# Side-chain chemistry at a minibinder's interface with immunity protein 50

A surface that mixes carboxylates with nonpolar side chains poses a difficult chemical problem, because a partner must cover it while compensating for the water stripped from its charged groups. Immunity protein 50 of a polymorphic toxin system presents such a site, built from strands and the loops around them. The structures and outcomes described here all come from computational prediction, not measurement, and real binding may differ.

The target sequence is: MPQLPPIGAEIPCSMLAINSPLRIRTALVSVDFRGGIKHRIDVNPDDPVDSVRMRTIGFRISAELPSDDGHHGSIVIEQNDIDADPKSLLRLTQQFPPKYEHIMVLDFAMIVEQSGNGDEPLVLTTKDPAKLIGNLTQYPPRGDLYQLQNPVDLVDPDAPDTVVATLQKLPVKIGGL

The starting 66-residue minibinder is: RRWLAGLSTSQRKKVLAAMERLRYAYRRKYGSADVDDPEFQREAARIYHRKGWIDDAQFEAALAEI

Here is the predicted structure of the unmutated complex.
Amino acid sequence: MPQLPPIGAEIPCSMLAINSPLRIRTALVSVDFRGGIKHRIDVNPDDPVDSVRMRTIGFRISAELPSDDGHHGSIVIEQNDIDADPKSLLRLTQQFPPKYEHIMVLDFAMIVEQSGNGDEPLVLTTKDPAKLIGNLTQYPPRGDLYQLQNPVDLVDPDAPDTVVATLQKLPVKIGGL
Amino acid sequence: RRWLAGLSTSQRKKVLAAMERLRYAYRRKYGSADVDDPEFQREAARIYHRKGWIDDAQFEAALAEI
């Protein structure tokens, strides 16, 4: 059996991240993200035998924001640009039994809709790409936990030196449902 | 959209964020948003140009692809 996914395969996985701490301006909230990610498998010329590159071809997760007035807001994290030079990597780190390191490198938008009174959403982009790291016993993953390598700062692209929000952690289970 | 490939990273981030804002405005106003709709694309391109994020040649290239 091949231990790496075949080049050109397109692989969708579910994403579930419970209790993800997010700071929006001065407010700290804990939210539950749900959604999915889809990758196309590409050759990794730097180590083609033991790894593959992965192009993100779809990524969207969302969460509900509770409010004091009963009108719930929402947060959407989604890919909004093509992943033209993909940096995500799946590496086979042990053959028997197989073990993998999966590094997902994601640029995304965060769209925050406030409850009850806002007509215009807050639209932010990653200041620097997010990195999620998973240590896997199989690929596709079946509920394996990934963690952010670092907090992810989000900015208005018109004012990129001002951090508007920070995704502090994203403890995400990928695959399995 | 081929004209987007010629933009710098900074230009692309501004343009794509504005496109997201316009998509949500259309959804709120009209109940749906189709980013491939020529009217959406023209309105988006006018915003990018008015903001100074794309130059006249880039603006004309964007309109030509709509």

The binder meets the target mainly through its second helix. The early turns lie near target N80, D81 and P157, the middle crosses the strand residues E78, I111 and V123, and the far end reaches the target loop from G118 to P121. Each mutant is compared with the parent sequence, meaning the best design at that point, and all edits are in the binder.

## The D158 loop and the central strands

The predicted effect of W53Y on affinity is beneficial. W53, in a binder loop, rests against target D158 and forms a hydrogen bond with it, and tyrosine does the same. Elsewhere, binder Y24 trades its contact with target I111 for a hydrogen bond to the D119 backbone, and binder R12 replaces L16 in packing against target D81. The smaller ring may place its donor more comfortably, although the contacts do not establish this. The edit is carried forward.

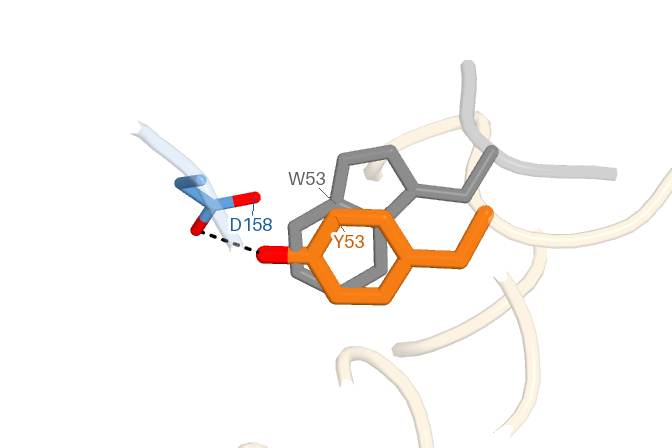
W53Y beside target D158, with the old side chain in gray, the new one in orange and the target in blue. Here and below, any dashes link polar atoms that lie close in one sampled model; the description keeps to bonds found in a majority of the models.

The E20Q mutant is thought to leave the binder far better able to bind the target. In the middle of the second helix, E20 lies on target I111 and V123, with its negative charge close to that of target E78. Glutamine keeps the packing without the charge, so relief of repulsion is the likely cause. Binder R23 also regains the salt bridge to target E78 seen in the starting design, and binder Y24 returns to target I111. Q20 joins Y53 in the parent sequence.

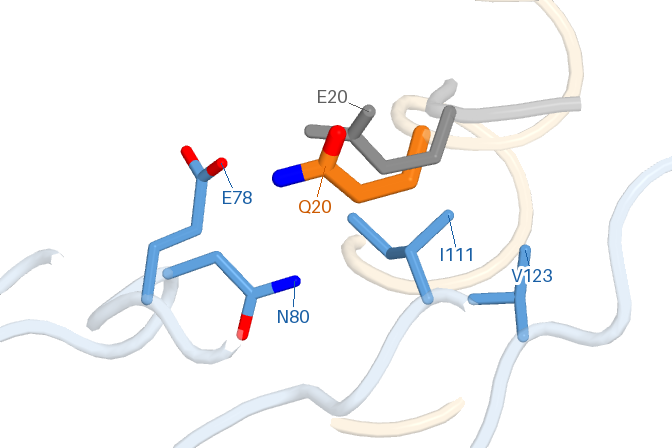
E20Q among target E78, N80, I111 and V123.

## Around D81, D158 and E78

L16R is expected to lower affinity for the target. L16, on the second helix, lies against target N80 and D81. Arginine keeps the N80 contact and pairs with D81, but binder R12 loses its own salt bridge to that aspartate. The new ion pair therefore seems only to displace an existing one, and leucine stays.

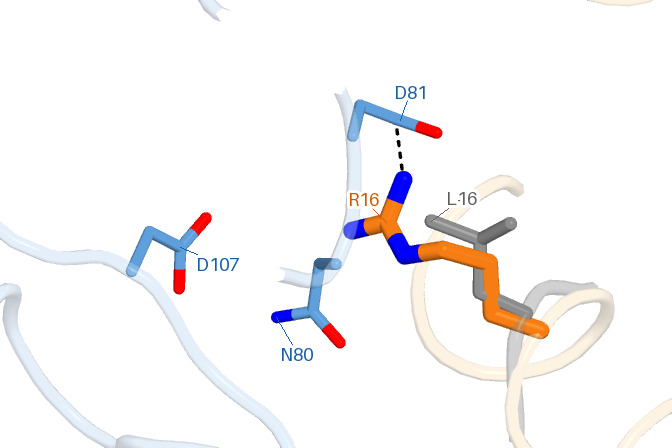
L16R near target N80, D81 and D107.

For Y53K, the modelled effect on affinity is strongly detrimental. Lysine forms a salt bridge with target D158 in place of tyrosine's hydrogen bond and packing, while binder R27 loses a salt bridge to target E113. Complementary charge on a flexible chain appears to be a poor substitute for a ring that both covers the aspartate and donates a hydrogen bond.

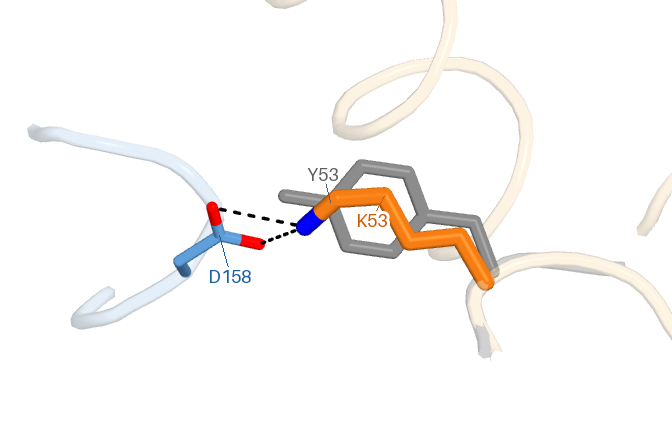
Y53K beside target D158.

The R23Y mutant is predicted to be much less able to bind. R23 reaches from the second helix to pair with target E78, whereas tyrosine finds no lasting partner. The penalty plausibly comes from leaving that carboxylate at the interface without its countercharge.

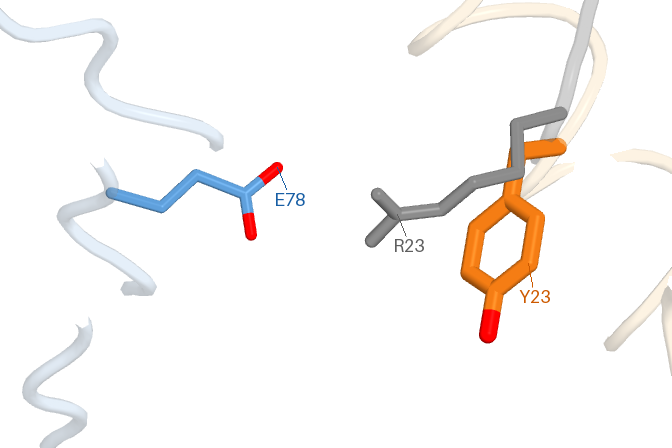
R23Y opposite target E78.

## Along the second helix

K14M is expected to weaken binding. Binder K14 leans on target P157, and methionine does likewise, so the contacts do not explain the result. One possibility is that lysine's charge helps at longer range, since the proline lies between target D156 and D158.

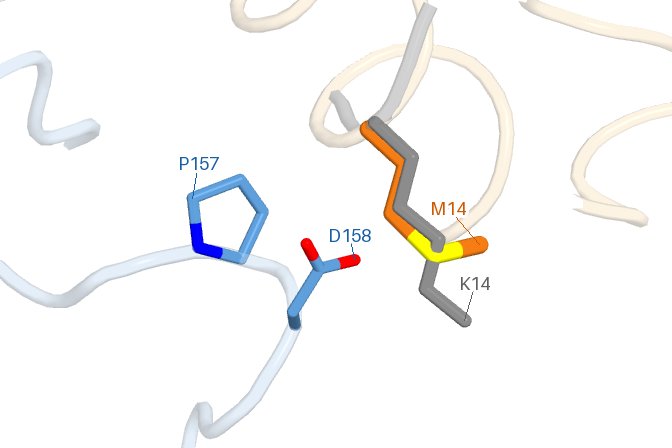
K14M next to target P157 and D158.

The computed effect of K14N/Y24K on affinity is severely detrimental. In the parent sequence, K14 touches target P157, and Y24, farther along the helix, spreads over target I111, E113 and P121. The mutant cannot be placed reliably on the target, so its contacts are unknown. Shortening one side chain and removing the other's ring could both cost packing, but their shares cannot be separated.

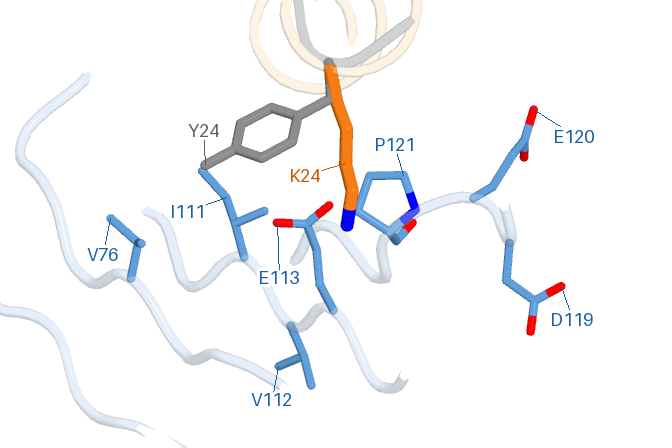
Y24K, laid onto the pose of the parent sequence, with target residues including I111, E113 and P121.

The K13R mutant is thought to be less able to bind the target. Early in the helix, K13 lies along target T125 and forms hydrogen bonds with the backbone of T126 and K127. Arginine retains the T125 contact but exchanges those bonds for a salt bridge with target D107. In this setting, lysine's compact ammonium group seems to gain more from the backbone than arginine gains from the carboxylate.

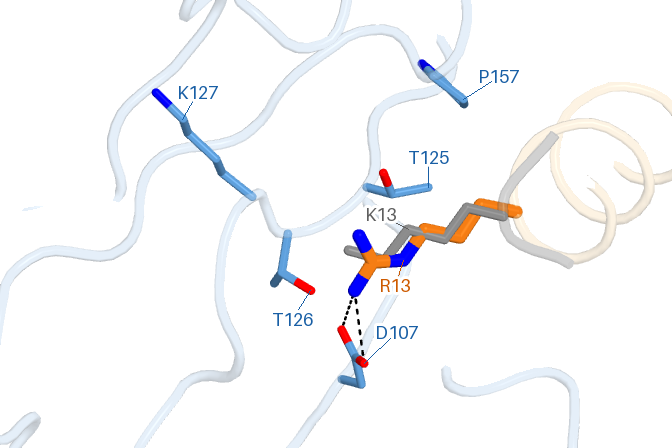
K13R with target D107, T125, T126, K127 and P157.

## The strand carboxylates E78 and E113

R23M is expected to reduce affinity. Methionine gives up the salt bridge to target E78 and makes no persistent contact of its own. Binder R21 gains packing and an ion pair with target E120, and binder Y24 shifts from target I111 to the D119 backbone, but these changes apparently do not compensate. The loss is milder than with tyrosine, yet both replacements point to a preference for positive charge opposite E78.

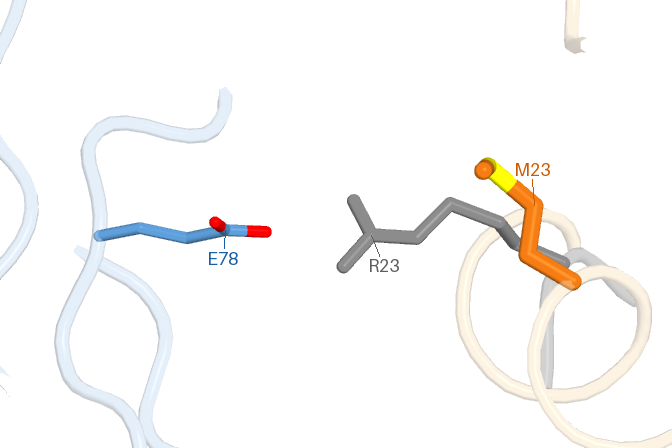
R23M opposite target E78.

The predicted effect of R27L on affinity is detrimental. One helical turn beyond R23, binder R27 forms a salt bridge with target E113, whereas leucine does not engage the target consistently. Arginine's reach and charge probably both matter here. The parent sequence still carries only E20Q/W53Y.

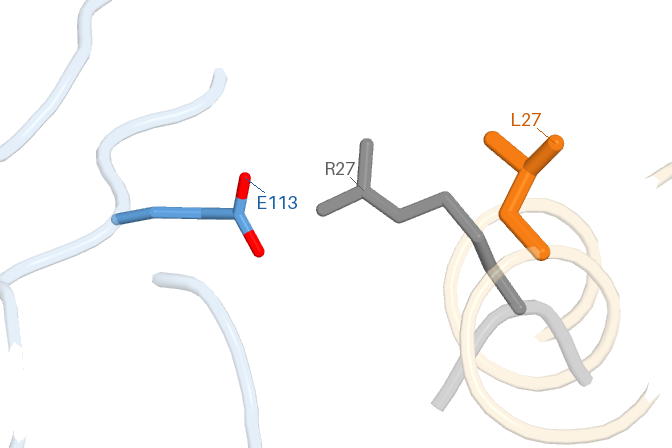
R27L opposite target E113.

## From D81 across the strands to the G118 loop

The L4R/Q20I mutant is thought to leave the binder better able to bind. L4, in the first helix, has no stable contact with the target, but arginine reaches target D81 and takes over the salt bridge from binder R12. I20 covers target I111 and V123 as glutamine does, and binder R21 recovers a hydrogen bond to the V123 backbone. A branched hydrocarbon should suit this nonpolar patch, although neither edit is tested alone and either could account for the gain. Both enter the parent sequence.

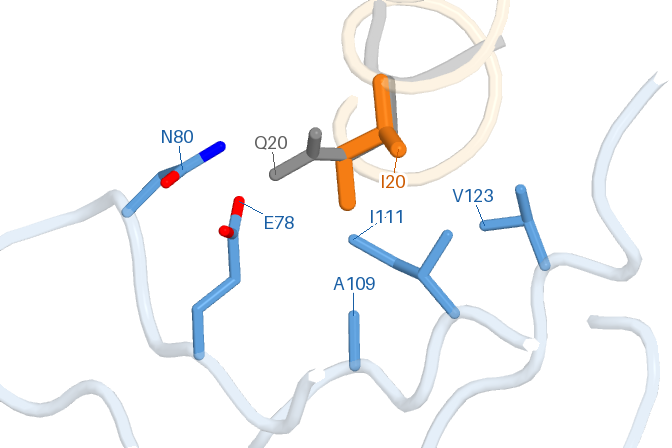
Q20I among target E78, N80, A109, I111 and V123.

Y24R is expected to lower affinity for the target. Arginine keeps tyrosine's contacts with target E113 and P121, adding a salt bridge to E113 and a hydrogen bond to the D119 backbone, but it no longer covers I111. Binder R21 also loses its bonds to target D156 and the V123 backbone, and binder R28 leaves target E120. The aromatic ring may help seat this stretch of helix in a way that added polar contacts cannot.

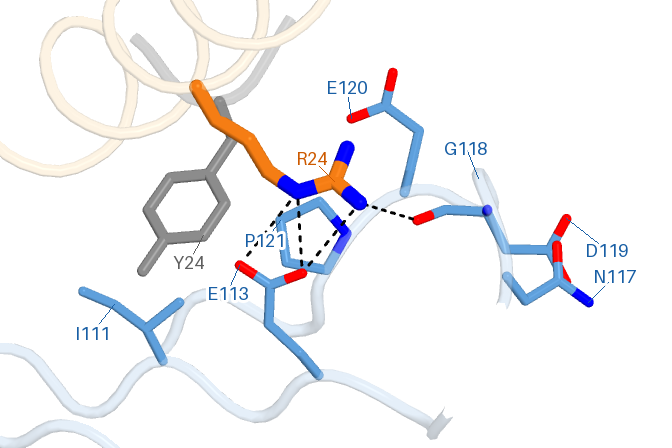
Y24R with target I111, E113 and the segment from N117 to P121.

For R28K/Y53F, the modelled effect on affinity is strongly detrimental. R28, late in the second helix, rests on target G118 and E120. Lysine stays on G118 and bonds to its backbone, but loses E120. Phenylalanine lacks the hydroxyl of Y53 and keeps neither its hydrogen bond nor its packing with target D158. Binder R21 now pairs with that aspartate and gives up its bond to the target V123 backbone. The missing hydroxyl is a plausible cause, but this mutant does not isolate it.

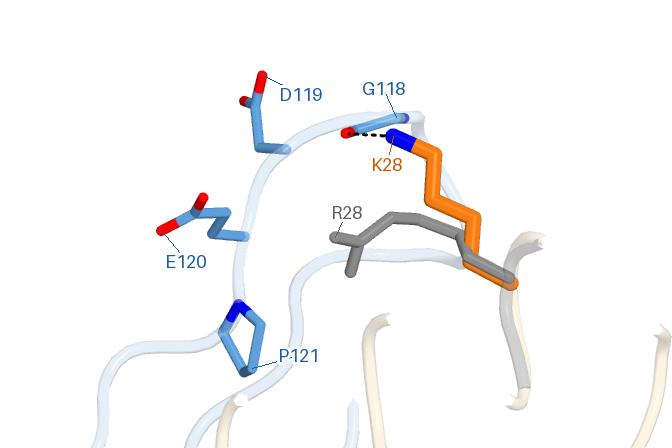
R28K beside target G118, D119, E120 and P121.

## The N80 edge and the binder's periphery

The K13R/L16R mutant is predicted to bind about as well as the parent sequence. R13 exchanges lysine's bonds to the target backbone for a salt bridge with target D107, while touching T125 and N80. R16 keeps leucine's contact with target N80, pairs with E78 and bonds to the backbone of Q79 and N80. Meanwhile, binder R21 loses its hydrogen bond to target V123, and binder R28 its contact with target E120.

Each edit is unfavorable alone in the earlier parent sequence, where R16 pairs with target D81. Its different partners here may offset the losses, but the change could stem from the combination or from the L4R/Q20I background. Neither edit is retained.

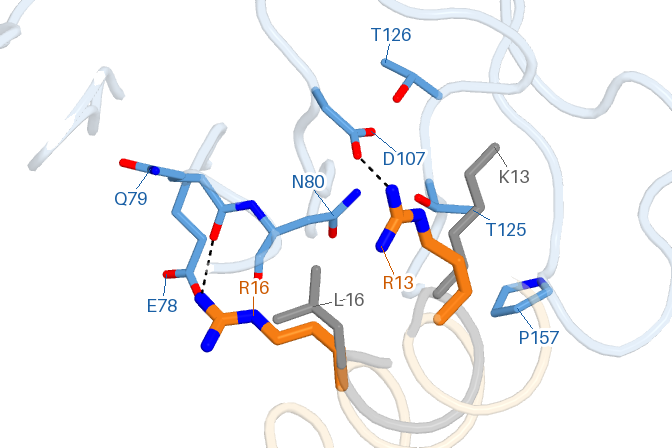
K13R/L16R with target residues including E78, Q79, N80, D107 and T125.

L16T is expected to leave affinity essentially intact. Threonine touches target N80 as leucine does, and binder R12 regains its salt bridge with target D81. A large hydrophobic side chain thus seems unnecessary here, but with no clear gain the parent sequence keeps leucine.

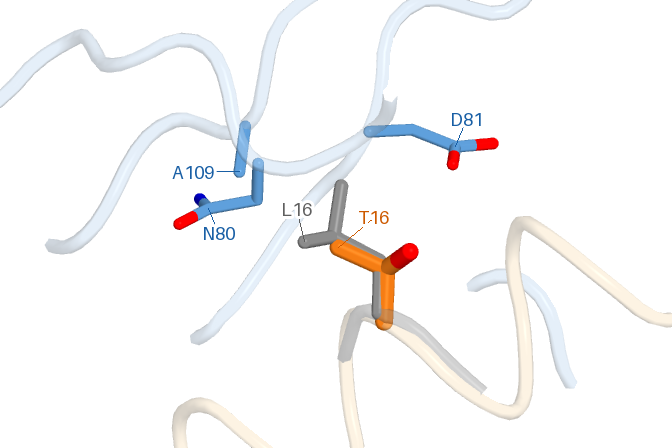
L16T near target N80, D81 and A109.

For V35A, no appreciable effect on affinity is expected. Neither valine nor alanine at this binder loop position makes a sustained contact with the target, which probably explains the tolerance. The edit is not adopted.

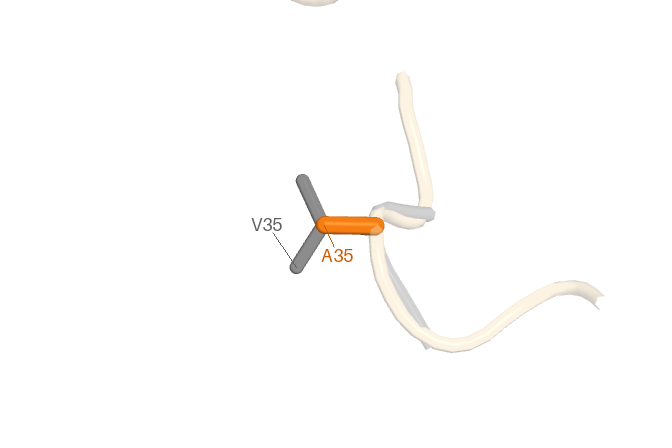
V35A, with no target residue close enough to be drawn.

## The interface as a whole

The best design of the series carries L4R/E20I/W53Y. It is predicted to bind far better than the starting design, and its interface is modelled with confidence.

Its sequence is: RRWRAGLSTSQRKKVLAAMIRLRYAYRRKYGSADVDDPEFQREAARIYHRKGYIDDAQFEAALAEI

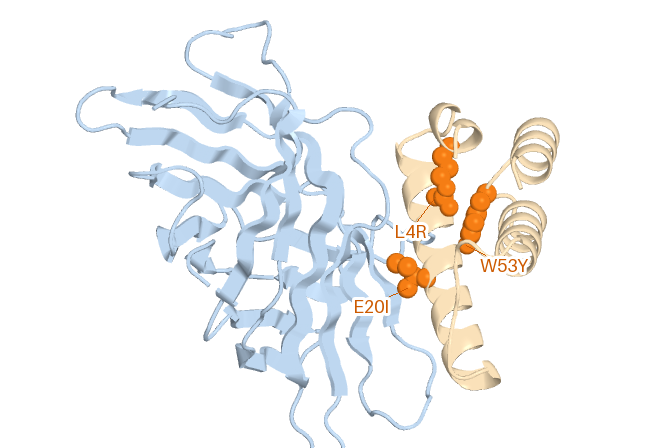
The final complex, with the target in pale blue, the binder in pale orange and the side chains that differ from the start as orange spheres.

The predictions favor a helix with an uncharged center and basic flanks. Binder position 20 should cover target I111 and V123 without bringing negative charge near E78. Glutamine serves, and isoleucine does better when accompanied by binder R4, which pairs with target D81. Tyrosine is preferred at binder position 24, over target I111, E113 and P121, and at position 53, where a ring bearing a hydrogen bond donor meets target D158.

Around these, the models favor binder R23 opposite target E78, K13 against the backbone of target T126 and K127, and K14 beside target P157. Arginine is also preferred to leucine at binder position 27, although its bridge to target E113 is not a steady feature of the final complex. Binder A17, R21 and R28 contribute contacts but are not tested individually, while position 16 tolerates threonine and position 35 alanine.

The predictions argue against neutralizing binder K14, R23 or R27, and equally against adding positive charge merely because the target is acidic. On this surface, a new salt bridge tends not to repay the loss of aromatic packing or of well-placed hydrogen bonds to the backbone.